# Reshaping an antibody interface with a HypC-family chaperone

The target is a HypC/HybG/HupF family hydrogenase formation chaperone from an Armatimonadota bacterium, and the binder is an antibody Fv.

Target sequence: MCLAVPMRVVKIEGVEAEVEQSGTKLRARIDLIDDVHEGDYVLVHAGFVIQKVDQREAVETLQLLEALGLEPTDLIPSVTNPSTTAHQFNGSRDADAMDN

Starting design: VH: DVQLQESGPSLVKPSQTLSLTCSVTGDSISSGLWSWIRKFPGNRLEYMGYVNLFDKTYYNPSLKSRISITRDTSKNQYYLDLNSVTTEDTATYYCANNFLDYWGQGTLVTVSA VL: DIVLTQSPATLSVTPGNSVSLSCRASQSVGSNLHWYQQKSHESPRLLIKYASELESGIPSRFRGRGRGTRFRLSINSVETEDFGMYFCQQSYTKLPTFGGGTKLEIK

Structure prediction before any mutation:
């Protein structure tokens, strides 16, 4: 099923953004469209942010998925092809102190 | 398993065009971003450019007048053309995926008279 | 362009000892800095992505830390298979750039 699930921009670093929905995090390029900011809702395709989505519309879409019994995480594009798509996070790690 | 493999001539004469092919197996190049990188003698790495899923390209400004990257999704291949080469273009050439986590084995291209 | 400066250029170590390699960026790259190993006659192998995330299949003796302009790669208890070149790479700008490398060699 090819539903577009809105994802929230959590962090922007240079030409990449971290986007999230329902605990699933992806990295995507943001240089195809203008004015992507933290807090925006976006659609991601093939490792790129392709569209911004109005927050109200994003919430309505997520509520519709819930009402239909669909889990957003099952519909989010994932890195099933590691050579072409947005990286899914394997988990957050902080830098540890290391002696030299 | 996703694999990338470079092919093309190992010797090119100055002023000619260096042409390389990257063949991708185990995945489709119809989406994502596909890169060329080279390593000079002395271990300096240089990112050369990419072609993406929309056939849009980006080239290192140092190469912009000489470089062309194209793809053929029906063959699952993408290509590097580097025009007007000199001996300073002698390097090992690599193809790689979007996040540079999969690389080809590399091919040494020597530019010599 | 963002210049990445790696130090030292060469690091000699006896297997079993620990080492730390440095990468400095000419401007902030956030956490968009990655580490690669390259052995003779091989292609680069990704070790650490996004400053501190260990790539799948990489031994846990490798650790990355840092943010902004200063980054370190640590190797706890160096093994003989670890000798080779190490490069940092930033993906913060549209043009990725690489550091000049650190050669890790047997003492």
């Amino acid at each position: 099923m090819c539903l577009a699930v809105p994802m929230r921009v959590v962090k922007i670093e240079g030409v990449e953004a971290e986007v999230e929905q329902s605990g699933t995090k992806l990295r995507a390029r943001i240089d195809l469209i203008d004015d992507v900011h933290e807090g925006d809702y976006v659609l991601v395709h093939a490792g790129f942010v392709i569209q911004k989505v109005d927050q109200r519309e994003a919430v309505e879409t997520l509520q519709l998925l819930e009402a239909l019994g669909l889990e957003p995480t099952d519909l989010i594009p994932s890195v099933t092809n590691p050579s072409t798509t947005a990286h899914q996070f394997n988990g957050s790690r902080d830098a540890d102190a290391m002696d030299n | 398993d996703v694999q990338l493999q470079e092919s093309g001539p190992s010797l090119v004469k100055p002023s000619q065009t260096l042409s390389l092919t990257c063949s991708v197996t185990g995945d489709s190049i119809s989406s994502g971003l596909w890169s060329w990188i080279r390593k000079f003698p002395g271990n300096r790495l240089e990112y050369m450019g990419y072609v993406n899923l929309f056939d849009k390209t980006y080239y290192n400004p140092s190469l912009k007048s000489r470089i062309s990257i194209t793809r053929d999704t029906s063959k699952n291949q993408y290509y590097l053309d580097l025009n007007s080469v000199t001996t300073e273009d002698t390097a090992t050439y690599y193809c790689a995926n979007n996040f540079l986590d999969y690389w080809g084995q590399g091919t040494l291209v020597t530019v010599s008279a | 362009d963002i210049v990445l400066t790696q130090s030292p250029a060469t690091l000699s170590v006896t297997p079993g000892n620990s080492v730390s390699l440095s990468c400095r960026a000419s401007q902030s790259v956030g956490s968009n800095l990655h580490w690669y190993q390259q052995k003779s006659h091989e292609s680069p192998r990704l070790l650490i992505k996004y400053a501190s995330e260990l790539e799948s299949g990489i031994p846990s003796r490798f650790r990355g830390r840092g943010r902004g302009t200063r980054f370190r790669l640590s190797i706890n208890s160096v093994e003989t298979e670890d000798f080779g070149m190490y490069f940092c790479q930033q993906s913060y700008t549209k043009l990725p750039t690489f550091g000049g490398g650190t050669k890790l060699e047997i003492k």

Numbering is sequential along each chain, with HC marking the heavy chain and LC the light. Every structure and outcome here is a computational prediction, untested by experiment.

The starting heavy chain lies against target L32 and F48 and the loop from S83 to H87. The light chain meets target E13 to E16 and forms salt bridges with target E13, R27, D31 and D96. This design is the first reference, the running best on which each round's replacements are made.

## Round 1: LC Y50H and K94E

LC Y50, in CDR-L2, hydrogen-bonds to target E16 and rests against R27, while LC K94, in CDR-L3, pairs with target D31. Together the replacements are predicted to weaken binding greatly, and no reliable pose emerges. Histidine may fall short of target E16, and glutamate may repel target D31, but the two effects cannot be separated.

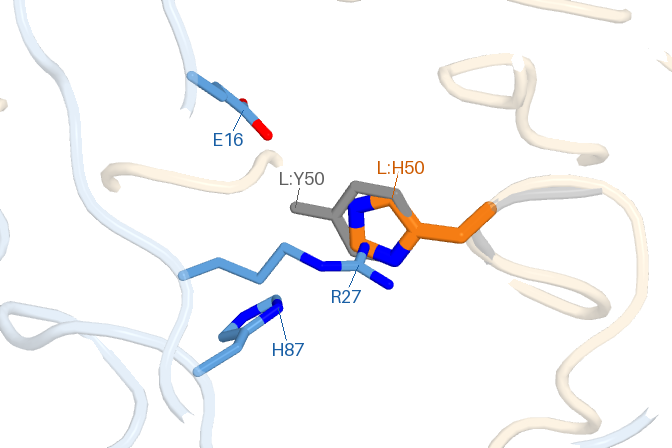
LC Y50H laid onto the earlier pose by target E16, R27 and H87, with the old side chain gray, the new one orange and target residues blue. In every panel, a dashed line is a polar contact in that particular model; a bond that most other predictions lack is treated as absent in the text.

## Round 2: HC F54W

HC F54, in CDR-H2, leans on target L32. Tryptophan is predicted to be tolerated, without gain. It keeps that contact, while HC L53 loses target F48 and LC Y50 settles against target E16. The larger ring seems to add little, and the reference stands.

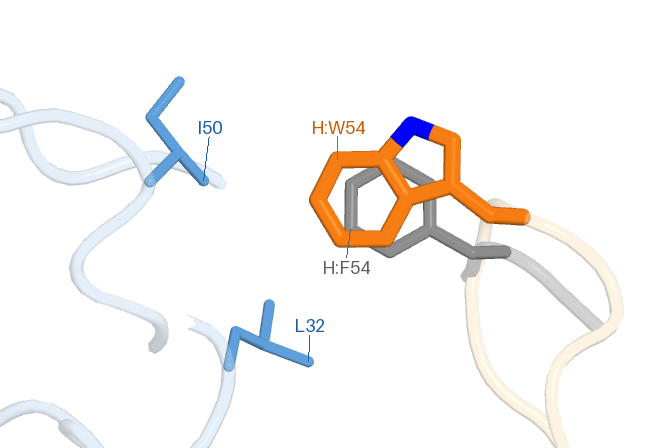
HC F54W with target L32 and I50.

## Round 3: HC S31L

HC S31, in CDR-H1, only grazes target A46 and T84. Predicted binding is essentially unchanged with leucine. It reaches target H45 and T84, but nonpolar bulk apparently earns little beside these polar residues, and it is not kept.

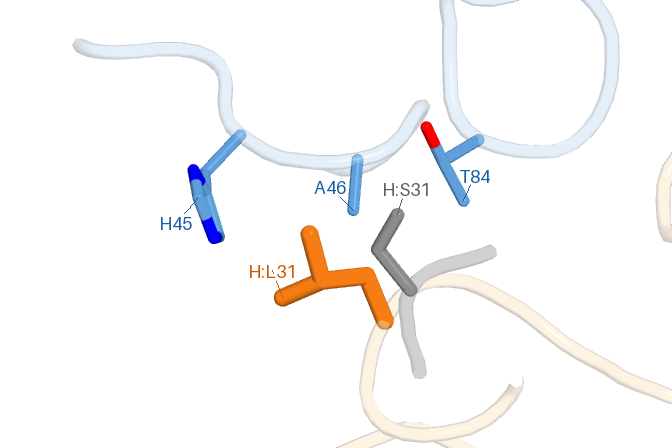
HC S31L with target H45, A46 and T84.

## Round 4: HC D27N, S31N and Y50K, and LC Y50S

HC D27, in CDR-H1, hydrogen-bonds to target S83 and touches T84. HC S31 skims target A46 and T84, HC Y50 in CDR-H2 skims target R29 and D31, and LC Y50 holds target E16 and R27. This variant is predicted to bind far more weakly and has no dependable pose. Losing the light-chain ring or bringing lysine near target R29 could each contribute.

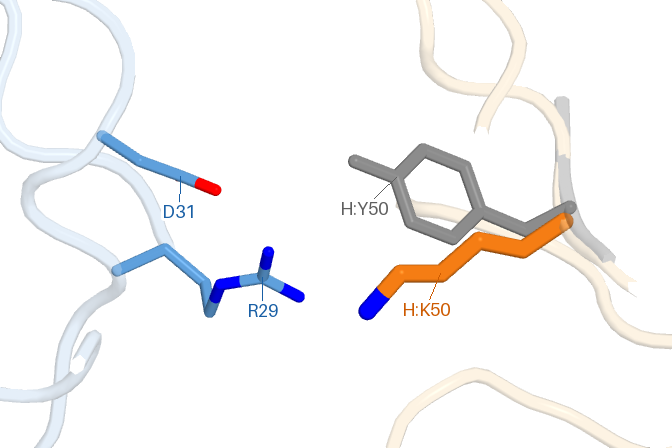
HC Y50K laid onto the earlier pose by target R29 and D31.

## Round 5: LC E53S

LC E53, in CDR-L2, forms a salt bridge with target R27. Serine is predicted to be tolerated, leaving the reference in place. It merely brushes target F89, but LC N32 now hydrogen-bonds to target R27 and LC K49 meets target H87, which may offset the lost bridge.

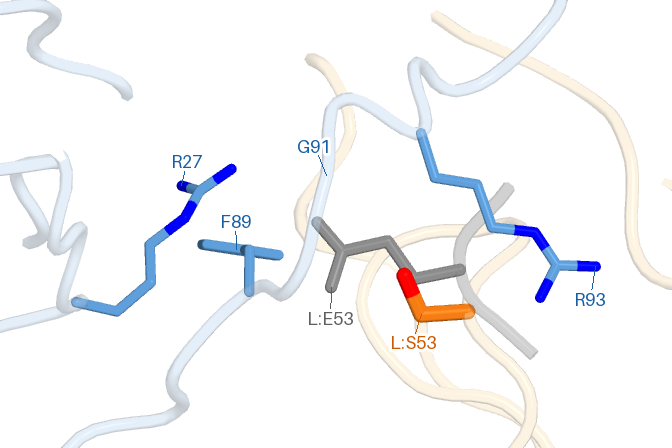
LC E53S with target R27, F89 and R93.

## Round 6: LC E53P

Proline replaces the same partner of target R27. Predicted binding again holds level, so the glutamate stays. The compensating contacts seen with serine recur, and LC Y50 also reaches target F89. This salt bridge appears dispensable.

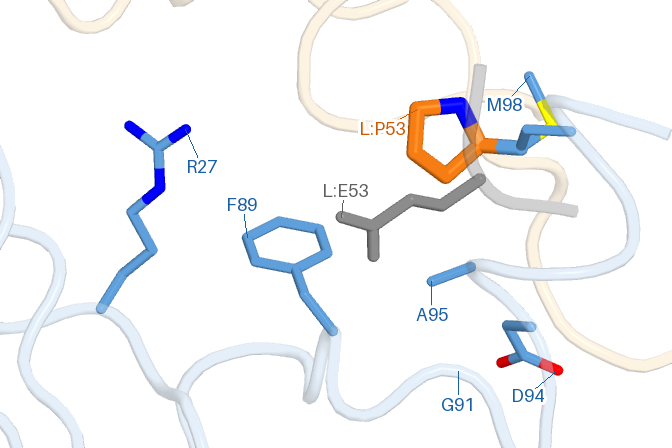
LC E53P with target R27, F89 and nearby residues.

## Round 7: HC D101R and LC Y50D

HC D101, in CDR-H3, hydrogen-bonds to target H87, and LC Y50 spans target E16 and R27. The pair is predicted to be damaging, and the pose becomes uncertain. Arginine cannot accept a hydrogen bond as aspartate does, and the new aspartate may repel target E16. All three variants lacking LC Y50 fare poorly, though each carries other replacements too.

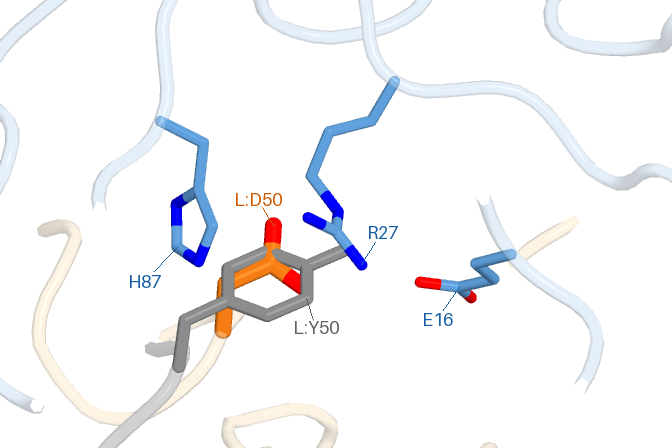
LC Y50D with target E16, R27 and H87.

## Round 8: HC S31D

Aspartate replaces the serine that lightly touches target A46 and T84. It is predicted to strengthen binding, and this becomes the reference. The carboxylate hydrogen-bonds to target H45 while the residue lies against A46. Since leucine reached the same histidine without benefit, the polar pairing is the likely source of the gain.

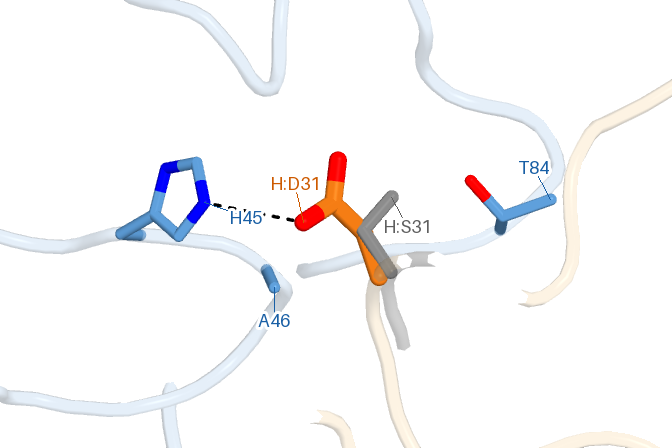
HC S31D with target H45, A46 and T84.

## Round 9: HC Y50K

HC Y50 makes only glancing contact with target R29 and D31. Lysine alone is predicted to weaken binding severely, leaving no credible pose. A positive charge near target R29 may be the trouble, and this replacement could be enough to explain round 4.

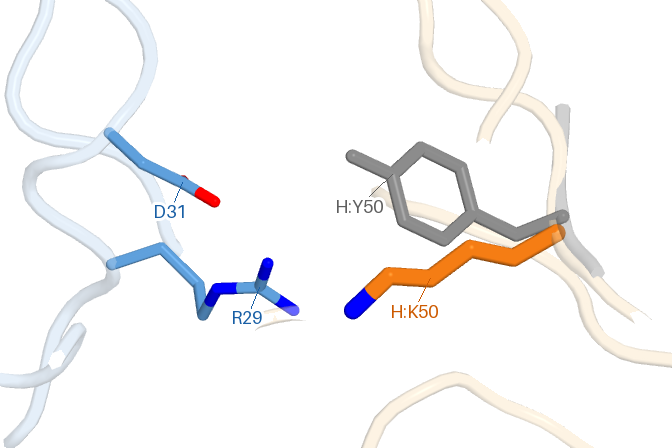
HC Y50K laid onto the earlier pose beside target R29 and D31.

## Round 10: HC N98Q

HC N98, in CDR-H3, sits just within reach of target R29 and G47. Glutamine makes no clear difference to predicted binding and is not adopted. Its extra length allows a hydrogen bond to the backbone of target G47, perhaps offset by LC S52 losing target A95.

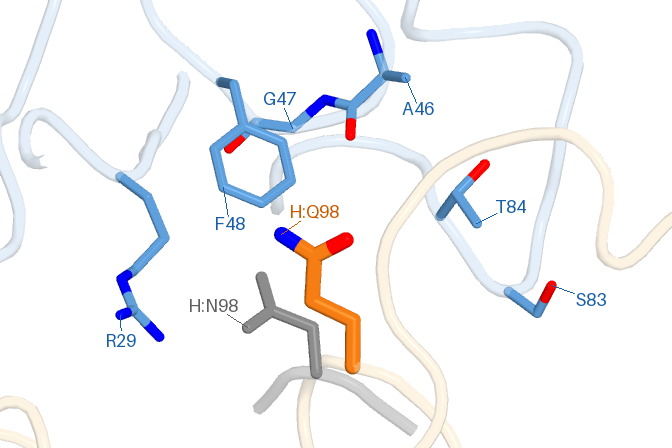
HC N98Q with target R29, G47 and nearby residues.

## Round 11: HC F99H and LC N32L

HC F99, in CDR-H3, covers target T85, A86 and H87, and LC N32, in CDR-L1, hydrogen-bonds to the backbone of target E13. The double variant is predicted to bind more tightly and takes over as the reference. LC L32 lies along target E13 and E16, plausibly against their aliphatic stems. HC H99 has no stable contact, and LC S52 loses target A95. The contacts do not fully explain the gain, and neither replacement can be credited alone.

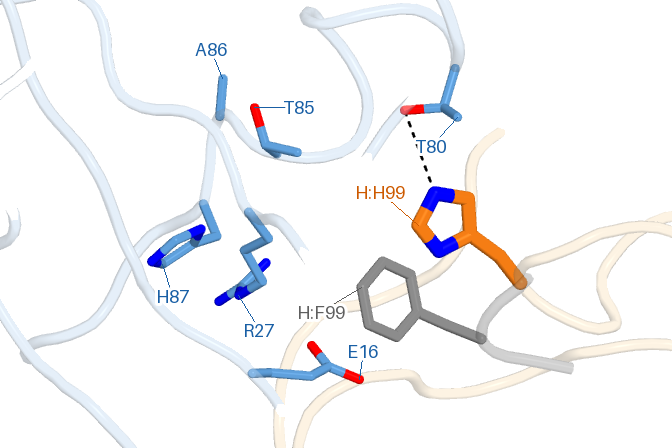
HC F99H with target T85, A86, H87 and nearby residues.

## Round 12: LC S31I and T93N

LC S31, in CDR-L1, hydrogen-bonds to target E13 through both backbone and side chain, whereas LC T93, in CDR-L3, hardly reaches target V15. These replacements are predicted to weaken binding. The asparagine remains peripheral, and the isoleucine only grazes target E13, R27 and A95. LC R67 also loses its bridge to target E13, and LC L32 slips off target E16. Removing the serine hydroxyl probably unsettles this cluster, although that replacement is not tested alone.

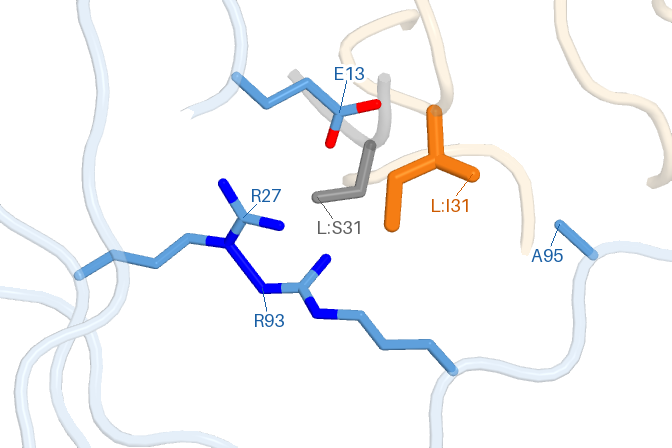
LC S31I with target E13, R27, R93 and A95.

## Round 13: HC Y50G, N52I, N97S and N98Q

In CDR-H2, HC Y50 brushes target R29 and D31, and HC N52 brushes target L32 and F48. In CDR-H3, HC N97 and N98 have no lasting contact in this reference. The set is predicted to be advantageous and is carried forward.

HC I52 now meets target L32, which HC F54 gives up, and HC L53 gains target H45. HC Q98 hydrogen-bonds to the backbone of target A46 and lies against F48. HC S97 only grazes target S83, and HC G50 makes no persistent contact. A closer fit around target L32 and F48 may explain the gain, but glutamine alone was neutral earlier, so the credit belongs to the group. Glycine's acceptance suggests that round 9 reflects the arrival of lysine more than the loss of tyrosine.

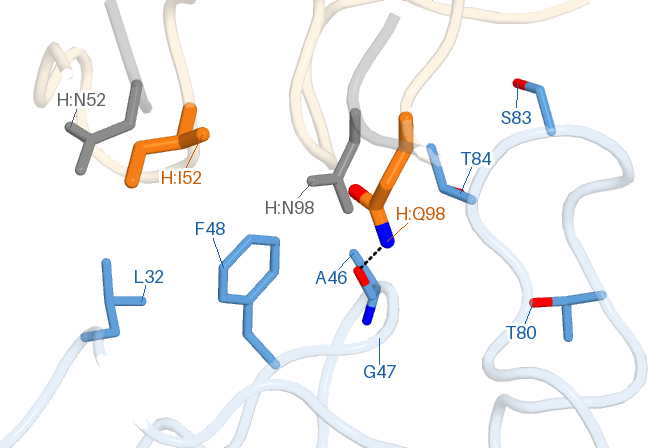
HC N98Q and N52I with target L32, A46, F48 and nearby residues.

## Round 14: HC G26L

HC G26, in CDR-H1, scarcely touches target P82. Leucine leaves predicted binding about where it was and is set aside. It finds no steady partner. Elsewhere HC Y58 gains a hydrogen bond to target D31 and HC D27 loses one to the backbone of target S83, apparently an even trade.

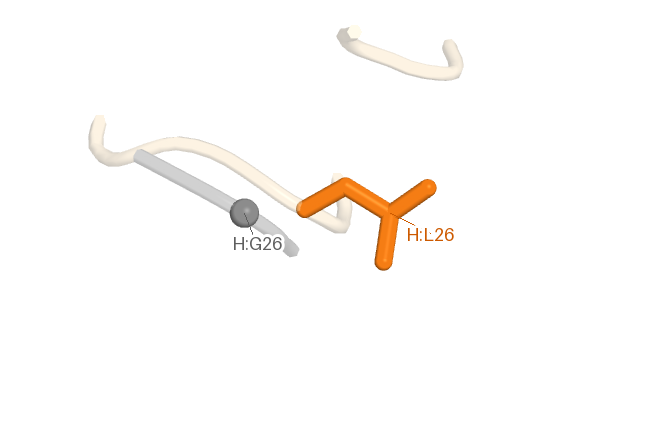
HC G26L, with no target residue close enough to draw.

## Round 15: HC D31S, I52N, D55G and H99Y

HC D31 hydrogen-bonds to target H45, HC I52 rests on target L32, and HC D55 in CDR-H2 has no regular partner. HC H99, in this reference, hydrogen-bonds to the backbone of target T85 and touches H87. The variant is predicted to bind more weakly.

Tyrosine preserves the histidine's contacts and glycine adds none, while serine loses target H45 and asparagine only skims target L32. HC F54 regains target L32, but HC V2, D27 and Q98 each lose a contact. Undoing the aspartate from round 8 is a likely contributor.

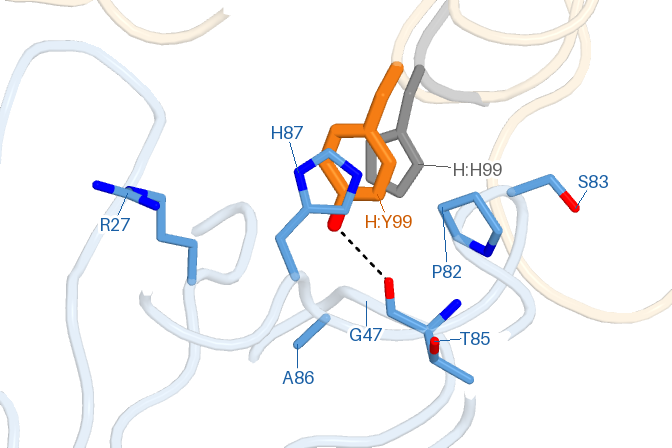
HC H99Y with target T85, H87 and nearby residues.

## The resulting design

The best design is that of round 13, carrying HC S31D, Y50G, N52I, N97S, N98Q and F99H with LC N32L. It is predicted to bind far more tightly than the start, with moderate confidence in the modelled interface.

Final design: VH: DVQLQESGPSLVKPSQTLSLTCSVTGDSISDGLWSWIRKFPGNRLEYMGGVILFDKTYYNPSLKSRISITRDTSKNQYYLDLNSVTTEDTATYYCASQHLDYWGQGTLVTVSA VL: DIVLTQSPATLSVTPGNSVSLSCRASQSVGSLLHWYQQKSHESPRLLIKYASELESGIPSRFRGRGRGTRFRLSINSVETEDFGMYFCQQSYTKLPTFGGGTKLEIK

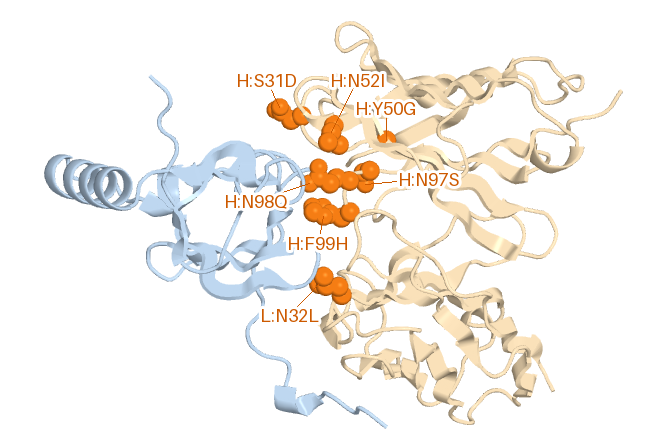
The final complex, with the target pale blue, the binder pale orange and side chains that differ from the start as orange spheres.

## What this target wants

The predictions favor an aspartate at HC 31 facing target H45, the only gain traced to a single replacement. They also favor a heavy-chain surface with aliphatic residues at HC 33, 52 and 53 over target L32 and F48, edged by hydrogen-bonding side chains: HC D27 to target S83, and HC Q98 and H99 to the backbone of target A46 and T85.

On the light chain, the favored arrangement surrounds target E13 with a hydroxyl at LC 31, leucine at LC 32 and arginine at LC 67. It keeps LC Y50 among target E16, R27 and H87, LC Y92 along target E13 to V15, and LC K94 beside target D31. Support for these positions comes from contacts and combined replacements. LC 53 is permissive, and extra bulk at HC 26 or 54 brings no predicted benefit.

The clearest thing to avoid is lysine at HC 50. More tentatively, the predictions argue against replacing LC Y50, putting a nonpolar residue at LC 31, or reversing the charge at LC 94 or HC 101.